Minibinder variants against ribosomal protein S18-alanine N-acetyltransferase

The target was ribosomal protein S18-alanine N-acetyltransferase from Alphaproteobacteria.

Target sequence: MTTGPSYSLDLELARYLDAAADLHGALFERPWNRPALEDLLSVSGTDGAAALVSDRTPRFAGFVLFRTLGDFSEILTLAVAPENRRQGIGRLLMEQAVHAARESGAERLVLEVQDGNRSAISLYESLGMTPFDRRRNYYKSGDGSHADAILMQLFLDN

Starting binder sequence: QKKGYGLSGYDSIAEEFIAAQERLDMFIEYFKEKAKKSKGKEKKKAKENVKKAKEFKKKEKEIFKKWLEDVASDEDDEYEKKAIELLKE

In silico complex, binder last:
């Protein structure tokens, strides 16, 4: 019956803003703080989801923040706790964002990802996303150099 | 060096703010072109989406200003400098 940790979603990301800010701060040098996350989530059309490890006591494992504007839904950020990576959490969160985009009537889901982020790009390609544009020199790497941003999209059937 | 475990998004709120403003400009151009090519309800919907995108740009500027007030600015951060210039537009 039980085969190791399982994951679930809570669509009320607002319940997890402290955990989301903590995760963002662990991953980025100048992160979104809780007030910024709260303000972003409060903008009409913005939603999110938290992923939880549900062994015995649910524990926060990652989150997605996304927004819909007419024909477009866009991923604003997707983060997974390092100790929970490669267990399908990123896919679970993205599948929720795709579902929500379809329910909103969006024609496509878009995101930006740093060129060279192979694990993220592989995930998005596995969901059927394809590149459609590129922004030069948008991502600053840790060594001071810049990398391109790749814009990817998924066309949705409604 | 070991902080790069995010799957999507930018390393900082300033980078995300810049990228979001540029995406919204791209959406505005898309909806303007759609309005030119459309009639009736589709034209009105496209024009409404232009207005909504402009409102999102304004709200995101307000959020970024508030973030700057909540945290110490980093005068050496090129993305924060660029983001601050966008606030003036």
């Amino acid at each position: 019956m039980t085969t190791g940790p399982s994951y679930s979603l809570d669509l009320e990301l607002a319940r997890y803003l402290d955990a989301a800010a903590d995760l963002h701060g662990a991953l980025f040098e100048r992160p979104w703080n809780r007030p910024a996350l709260e303000d972003l989530l409060s903008v009409s059309g913005t939603d999110g989801a938290a992923a939880l490890v549900s062994d015995r006591t649910p524990r926060f494992a990652g989150f997605v923040l996304f927004r819909t504007l007419g024909d477009f839904s866009e991923i604003l950020t997707l983060a997974v706790a390092p100790e929970n990576r490669r267990q399908g959490i990123g896919r679970l969160l993205m599948e929720q964002a795709v579902h929500a985009a379809r329910e909103s009537g969006a024609e496509r889901l878009v995101l930006e990802v740093q060129d060279g982020n192979r694990s993220a790009i592989s995930l998005y390609e596995s969901l059927g996303m394809t590149p459609f544009d590129r922004r030069r020199n948008y991502y600053k790497s840790g060594d001071g150099s810049h990398a391109d941003a790749i814009l990817m999209q998924l066309f949705l059937d409604n | 060096q070991k902080k790069g475990y995010g799957l999507s998004g930018y390393d900082s709120i300033a980078e995300e703010f810049i990228a979001a403003q540029e995406r919204l400009d791209m959406f505005i151009e898309y909806f303007k072109e759609k309005a030119k090519k459309s009639k009736g309800k589709e034209k009105k919907k496209a024009k409404e989406n232009v207005k909504k995108a402009k409102e999102f740009k304004k709200k995101e500027k307000e959020i970024f200003k508030k973030w700057l007030e909540d945290v110490a600015s980093d005068e050496d951060d090129e993305y924060e400098k660029k983001a601050i210039e966008l606030l003036k537009e």

All structures and binding effects were computed with a model, and none was measured.

Step 1 made the mutation E15Q in helix 1 of the starting binder, the initial baseline. E15 had only brushed target Y139 and K140. With E15Q applied, binding was predicted to stay flat. The glutamine hydrogen-bonded to the backbone of target Y138, but the charge here seemed to matter little, and E15 stayed.

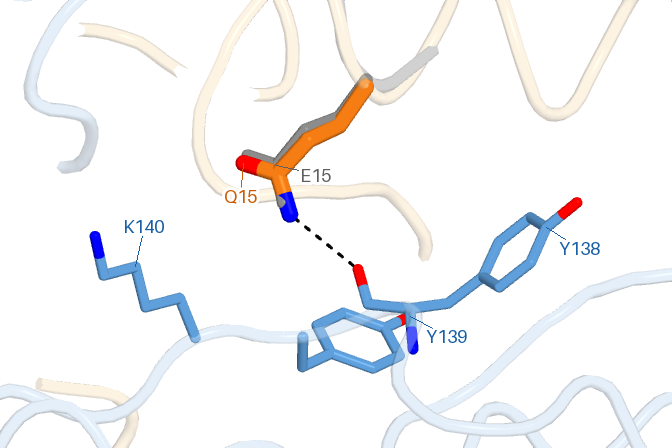
E15Q, with the old side chain in gray, the new one in orange and target Y138, Y139 and K140 in blue. Here and below, any dashes link polar atoms that lie close in one sampled model; the text follows the consensus of the predictions, so the two can differ.

Step 2 tried S8L in the binder's N-terminal loop, where serine had grazed target I75, T77, L78, E112 and Y124. The computed outcome was a binder likely tighter than the baseline, and S8L was carried forward. Leucine nestled against target I75, T77 and L111 and formed a backbone hydrogen bond with Q114. The loop may simply have sat better without serine, rather than needing a hydrophobic residue.

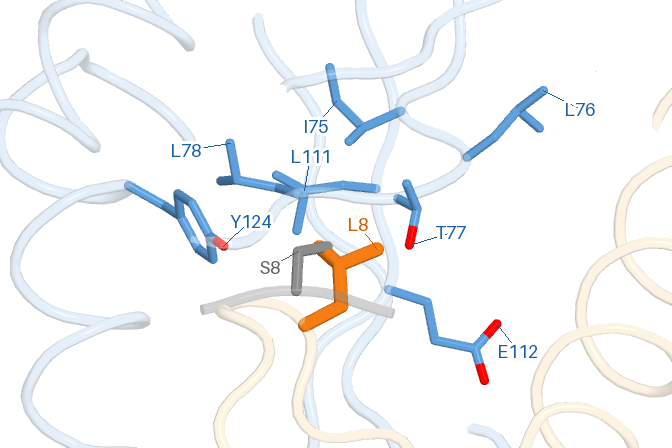
S8L among target I75, T77, L78 and L111.

Step 3 made N49A in helix 2, where asparagine had lightly touched target L69 and G70. N49A was a predicted loss for binding and was dropped. Alanine made the same faint contacts, so these did not explain the result. Binder Y30 lost its hydrogen bond and packing with target D71, suggesting an indirect effect on helix 1.

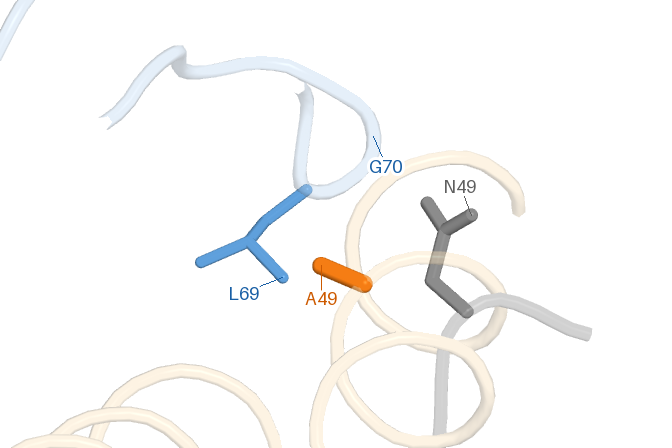
N49A near target L69 and G70.

Step 4 tested F27S in helix 1, where the ring had rested on target L69, F72 and E74. In the model, the variant looked like a worse binder than the baseline, so F27 stayed. Serine hardly reached those residues, and binder M26 lost contact with target F132. A small polar side chain probably left this largely hydrophobic patch uncovered.

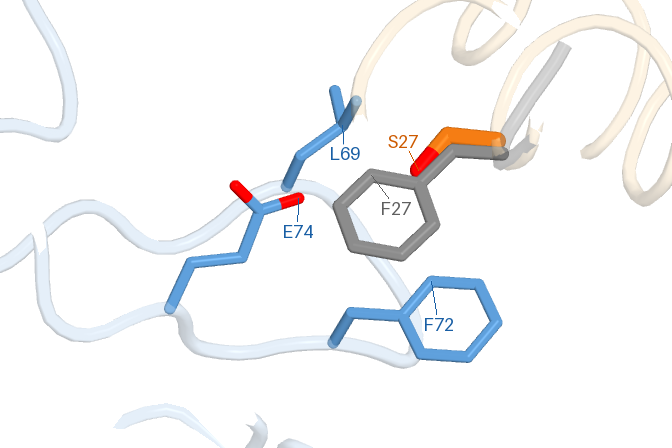
F27S facing target L69, F72 and E74.

Step 5 made I13P early in helix 1, where isoleucine had lain against target H24, P31 and W32. With I13P applied, predicted binding went up, and the baseline became S8L/I13P. Proline kept those contacts and added target R30. The preceding loop also traded backbone hydrogen bonds to target L78 and Q114 for others to E112 and N117. Proline often suits the start of a helix, and may have helped position the loop in this particular background.

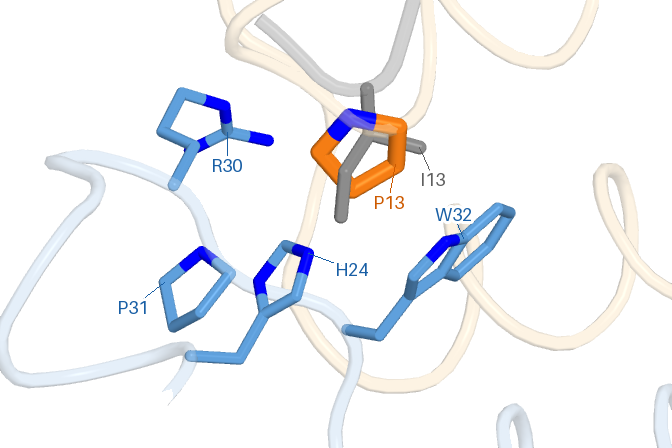
I13P beside target H24, R30, P31 and W32.

Step 6 tried A72G in the loop after helix 2, where the alanine backbone had hydrogen-bonded to target R30. The modelled binder was likely on par with the baseline, which stayed unchanged. Glycine kept the bond, presumably because it needed no side chain.

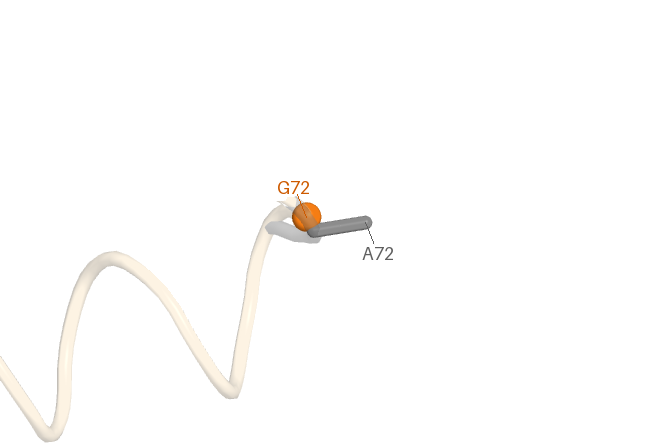
A72G, with no target residue close enough to be drawn.

Step 7 tested E16S in helix 1. The glutamate had leaned on target W32 and hydrogen-bonded to it and to T77. E16S was computed to be binding-neutral and was not kept. Serine merely skimmed target L76, suggesting that the lost bonds had been worth little, as is common when water competes for polar groups.

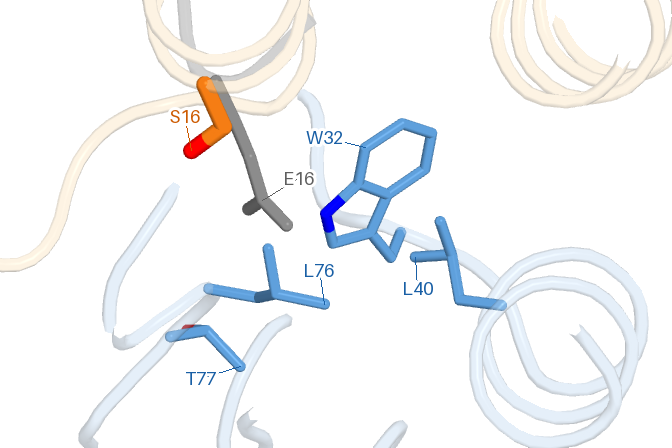
E16S with target W32, L40, L76 and T77.

Step 8 made P13R, replacing the proline that touched target H24, R30, P31 and W32. The variant looked like a worse binder than the baseline in the prediction and was set aside. Arginine made a backbone hydrogen bond with target R30 but packed only against W32. A long, positive side chain may have been a poor fit so near that target arginine.

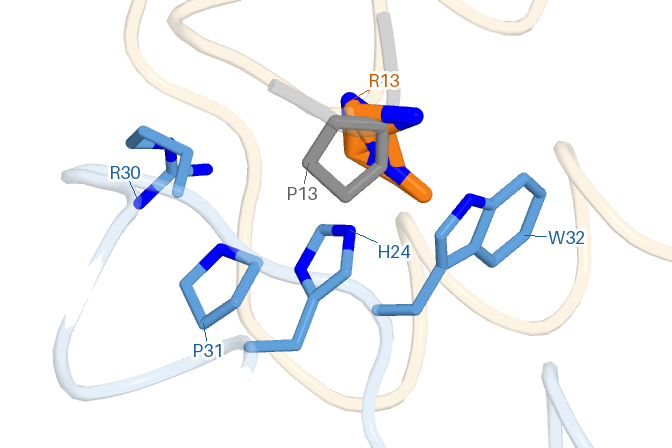
P13R beside target H24, R30, P31 and W32.

Step 9 tried L8D, where leucine had sat against target I75, T77, L78 and L111. With this mutation, binding was expected to stay flat, and L8 remained. Aspartate left that patch and only grazed target R85, while binder E15, E16 and I18 gained contacts with target Y139, T77 and Y138, respectively. The shifted pose may have made up for the lost leucine packing.

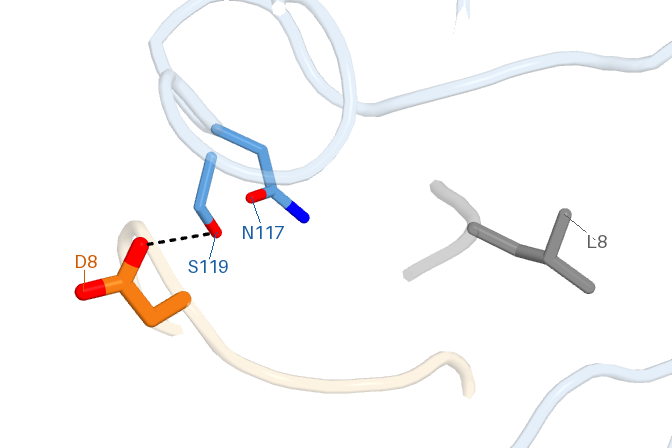
L8D near target N117 and S119, with the old binder laid onto the new pose.

Step 10 made E80P in helix 3, where glutamate had lain along target R30 and formed a salt bridge with it. The predicted outcome was a binder likely looser than the baseline, so E80 stayed. Proline made no lasting target contact. Both the lost charge pair and proline's tendency to disrupt helices could have contributed.

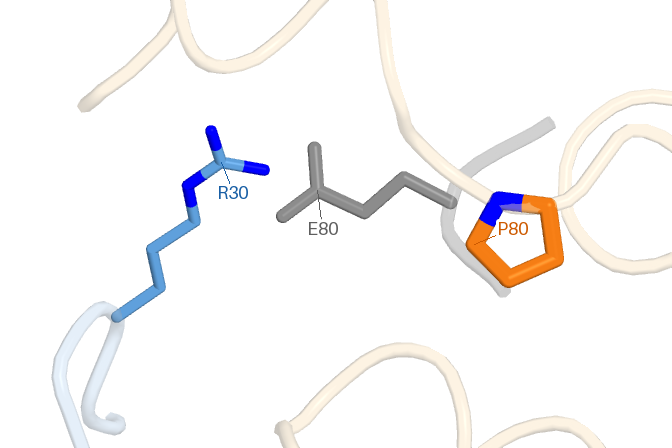
E80P with target R30.

Step 11 combined F56I/E60S/A72G. In helix 2, F56 had touched target V43, S44, R67 and L69, and E60 had formed a salt bridge with target R67. The A72 backbone had bonded to target R30. The combination was a predicted gain for binding and joined the baseline. Isoleucine kept all the ring's partners except S44, serine had no stable contact, and glycine kept the backbone bond. Binder L7 also regained its backbone bond with target L78. A72G alone had been neutral, so smaller side chains on helix 2 may have eased the fit, but no single mutation could be credited.

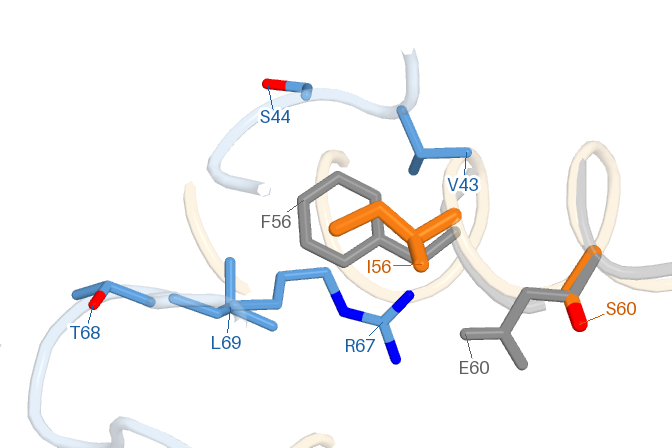
F56I and E60S facing target V43, S44, R67 and L69.

Step 12 tested Y5F/E15Q/E22K. Binder Y5 had touched target R85, and binder E15 target Y139, while E22 in helix 1 had formed a salt bridge with target R135 and a hydrogen bond with Y138. As modelled, the variant looked like neither a better nor a worse binder than the baseline and was not kept. F5 met target L27 and bonded to R85 through its backbone, Q15 stayed on target Y139, and K22 lay against target Y138. The salt bridge appeared dispensable, although the mutations could have offset one another.

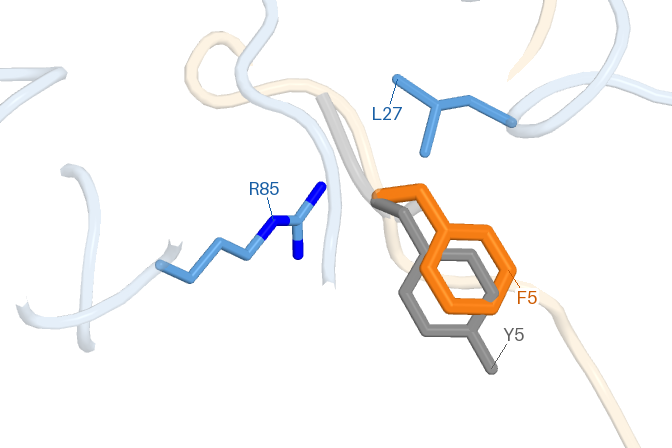
Y5F with target L27 and R85.

Step 13 made D74F in the loop before helix 3, where aspartate had rested against target R30. With D74F applied, predicted binding stayed flat, and D74 remained. The ring also lay against R30, while binder E80 lost its packing there, so any benefit may have been cancelled.

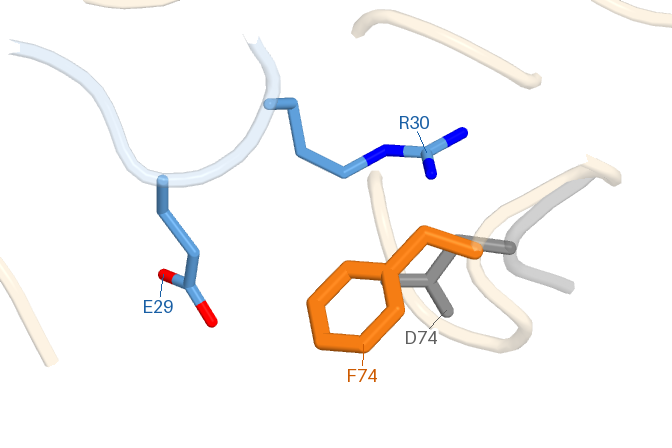
D74F near target E29 and R30.

Step 14 combined P13S/E16Q/D25N in helix 1. Proline had touched target R30, P31 and W32, glutamate had hydrogen-bonded to target W32 and T77, and aspartate had no persistent target contact. The computed outcome was a binder likely on par with the baseline, which was retained. S13 hydrogen-bonded to the backbone of target R30 and W32, Q16 bonded to target H24 and W32, and N25 stayed clear of the target. Polar contacts may have substituted for some of the proline's packing.

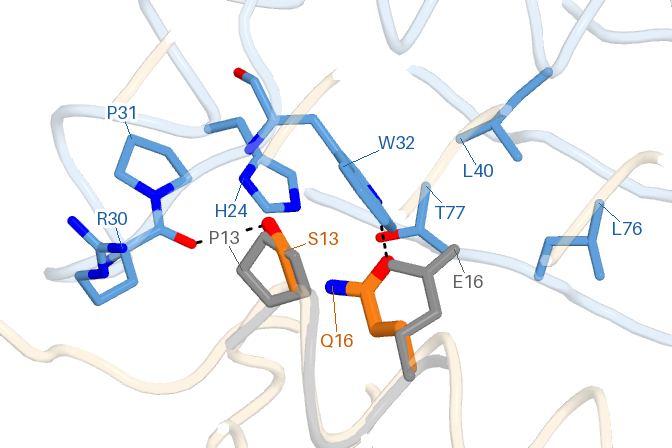
P13S and E16Q among target H24, R30, P31, W32 and T77.

Step 15 tried P13I, restoring the starting residue where proline touched target R30, P31 and W32. P13I was predicted to be binding-neutral, and P13 stayed. Isoleucine touched only W32, but binder E15 and K34 gained salt bridges with target R135 and E107, respectively. Proline's earlier advantage therefore seemed to depend on the rest of the binder.

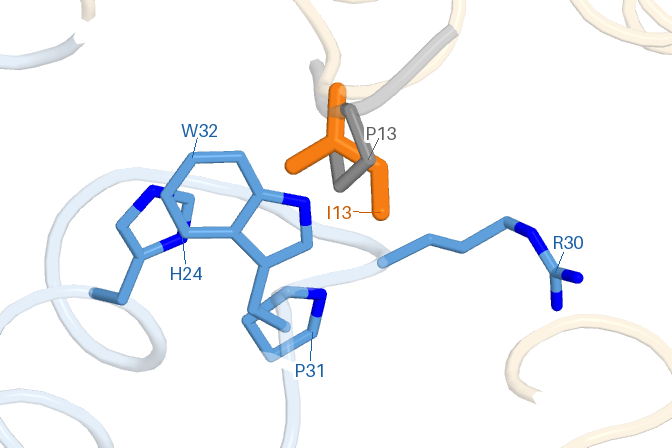
P13I beside target H24, R30, P31 and W32.

Step 16 made Y5Q in the N-terminal loop, where tyrosine had leaned on target R85. In the model, the variant looked no better or worse than the baseline and was not kept. Glutamine scarcely reached R85, suggesting that the ring had added little.

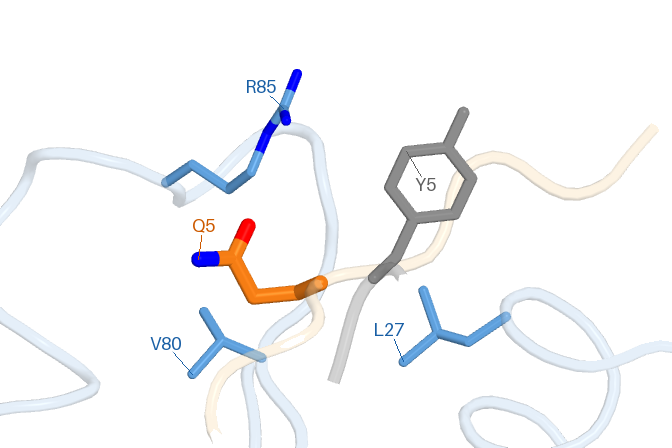
Y5Q with target L27, V80 and R85.

The best design overall was S8L/I13P/F56I/E60S/A72G. It was predicted to bind far better than the start, with a confidently modelled interface.

Final binder sequence: QKKGYGLLGYDSPAEEFIAAQERLDMFIEYFKEKAKKSKGKEKKKAKENVKKAKEIKKKSKEIFKKWLEDVGSDEDDEYEKKAIELLKE

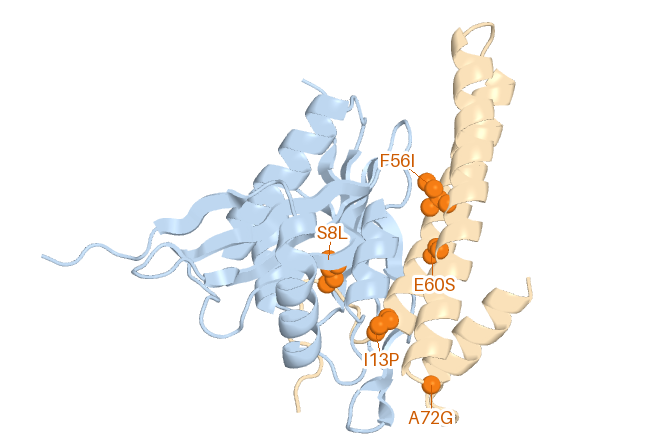
The final complex, with the target in pale blue, the binder in pale orange and side chains that differ from the start as orange spheres.

Taken together, the predictions favored a large hydrophobic side chain at binder position 27, over target F72 and E74, and glutamate at binder position 80, paired with target R30. They also favored keeping binder N49 despite its faint contacts. Leucine at binder position 8 and proline at 13 each helped when introduced, although aspartate matched the former and isoleucine later matched the latter. Binder I56, S60 and G72 were favored as a set. Other modelled contacts went untested, including binder R23 with target E74 and E112, binder Y30 and F31 with target D71 and F72, and binder W67 with target R30 to W32.

The mutations to avoid, according to the predictions, were F27S, N49A, P13R and E80P. Binder positions 5, 15, 16, 22, 25 and 74 tolerated the replacements tried, some only in combination, and a new hydrogen bond or salt bridge was not by itself a sign of better predicted binding.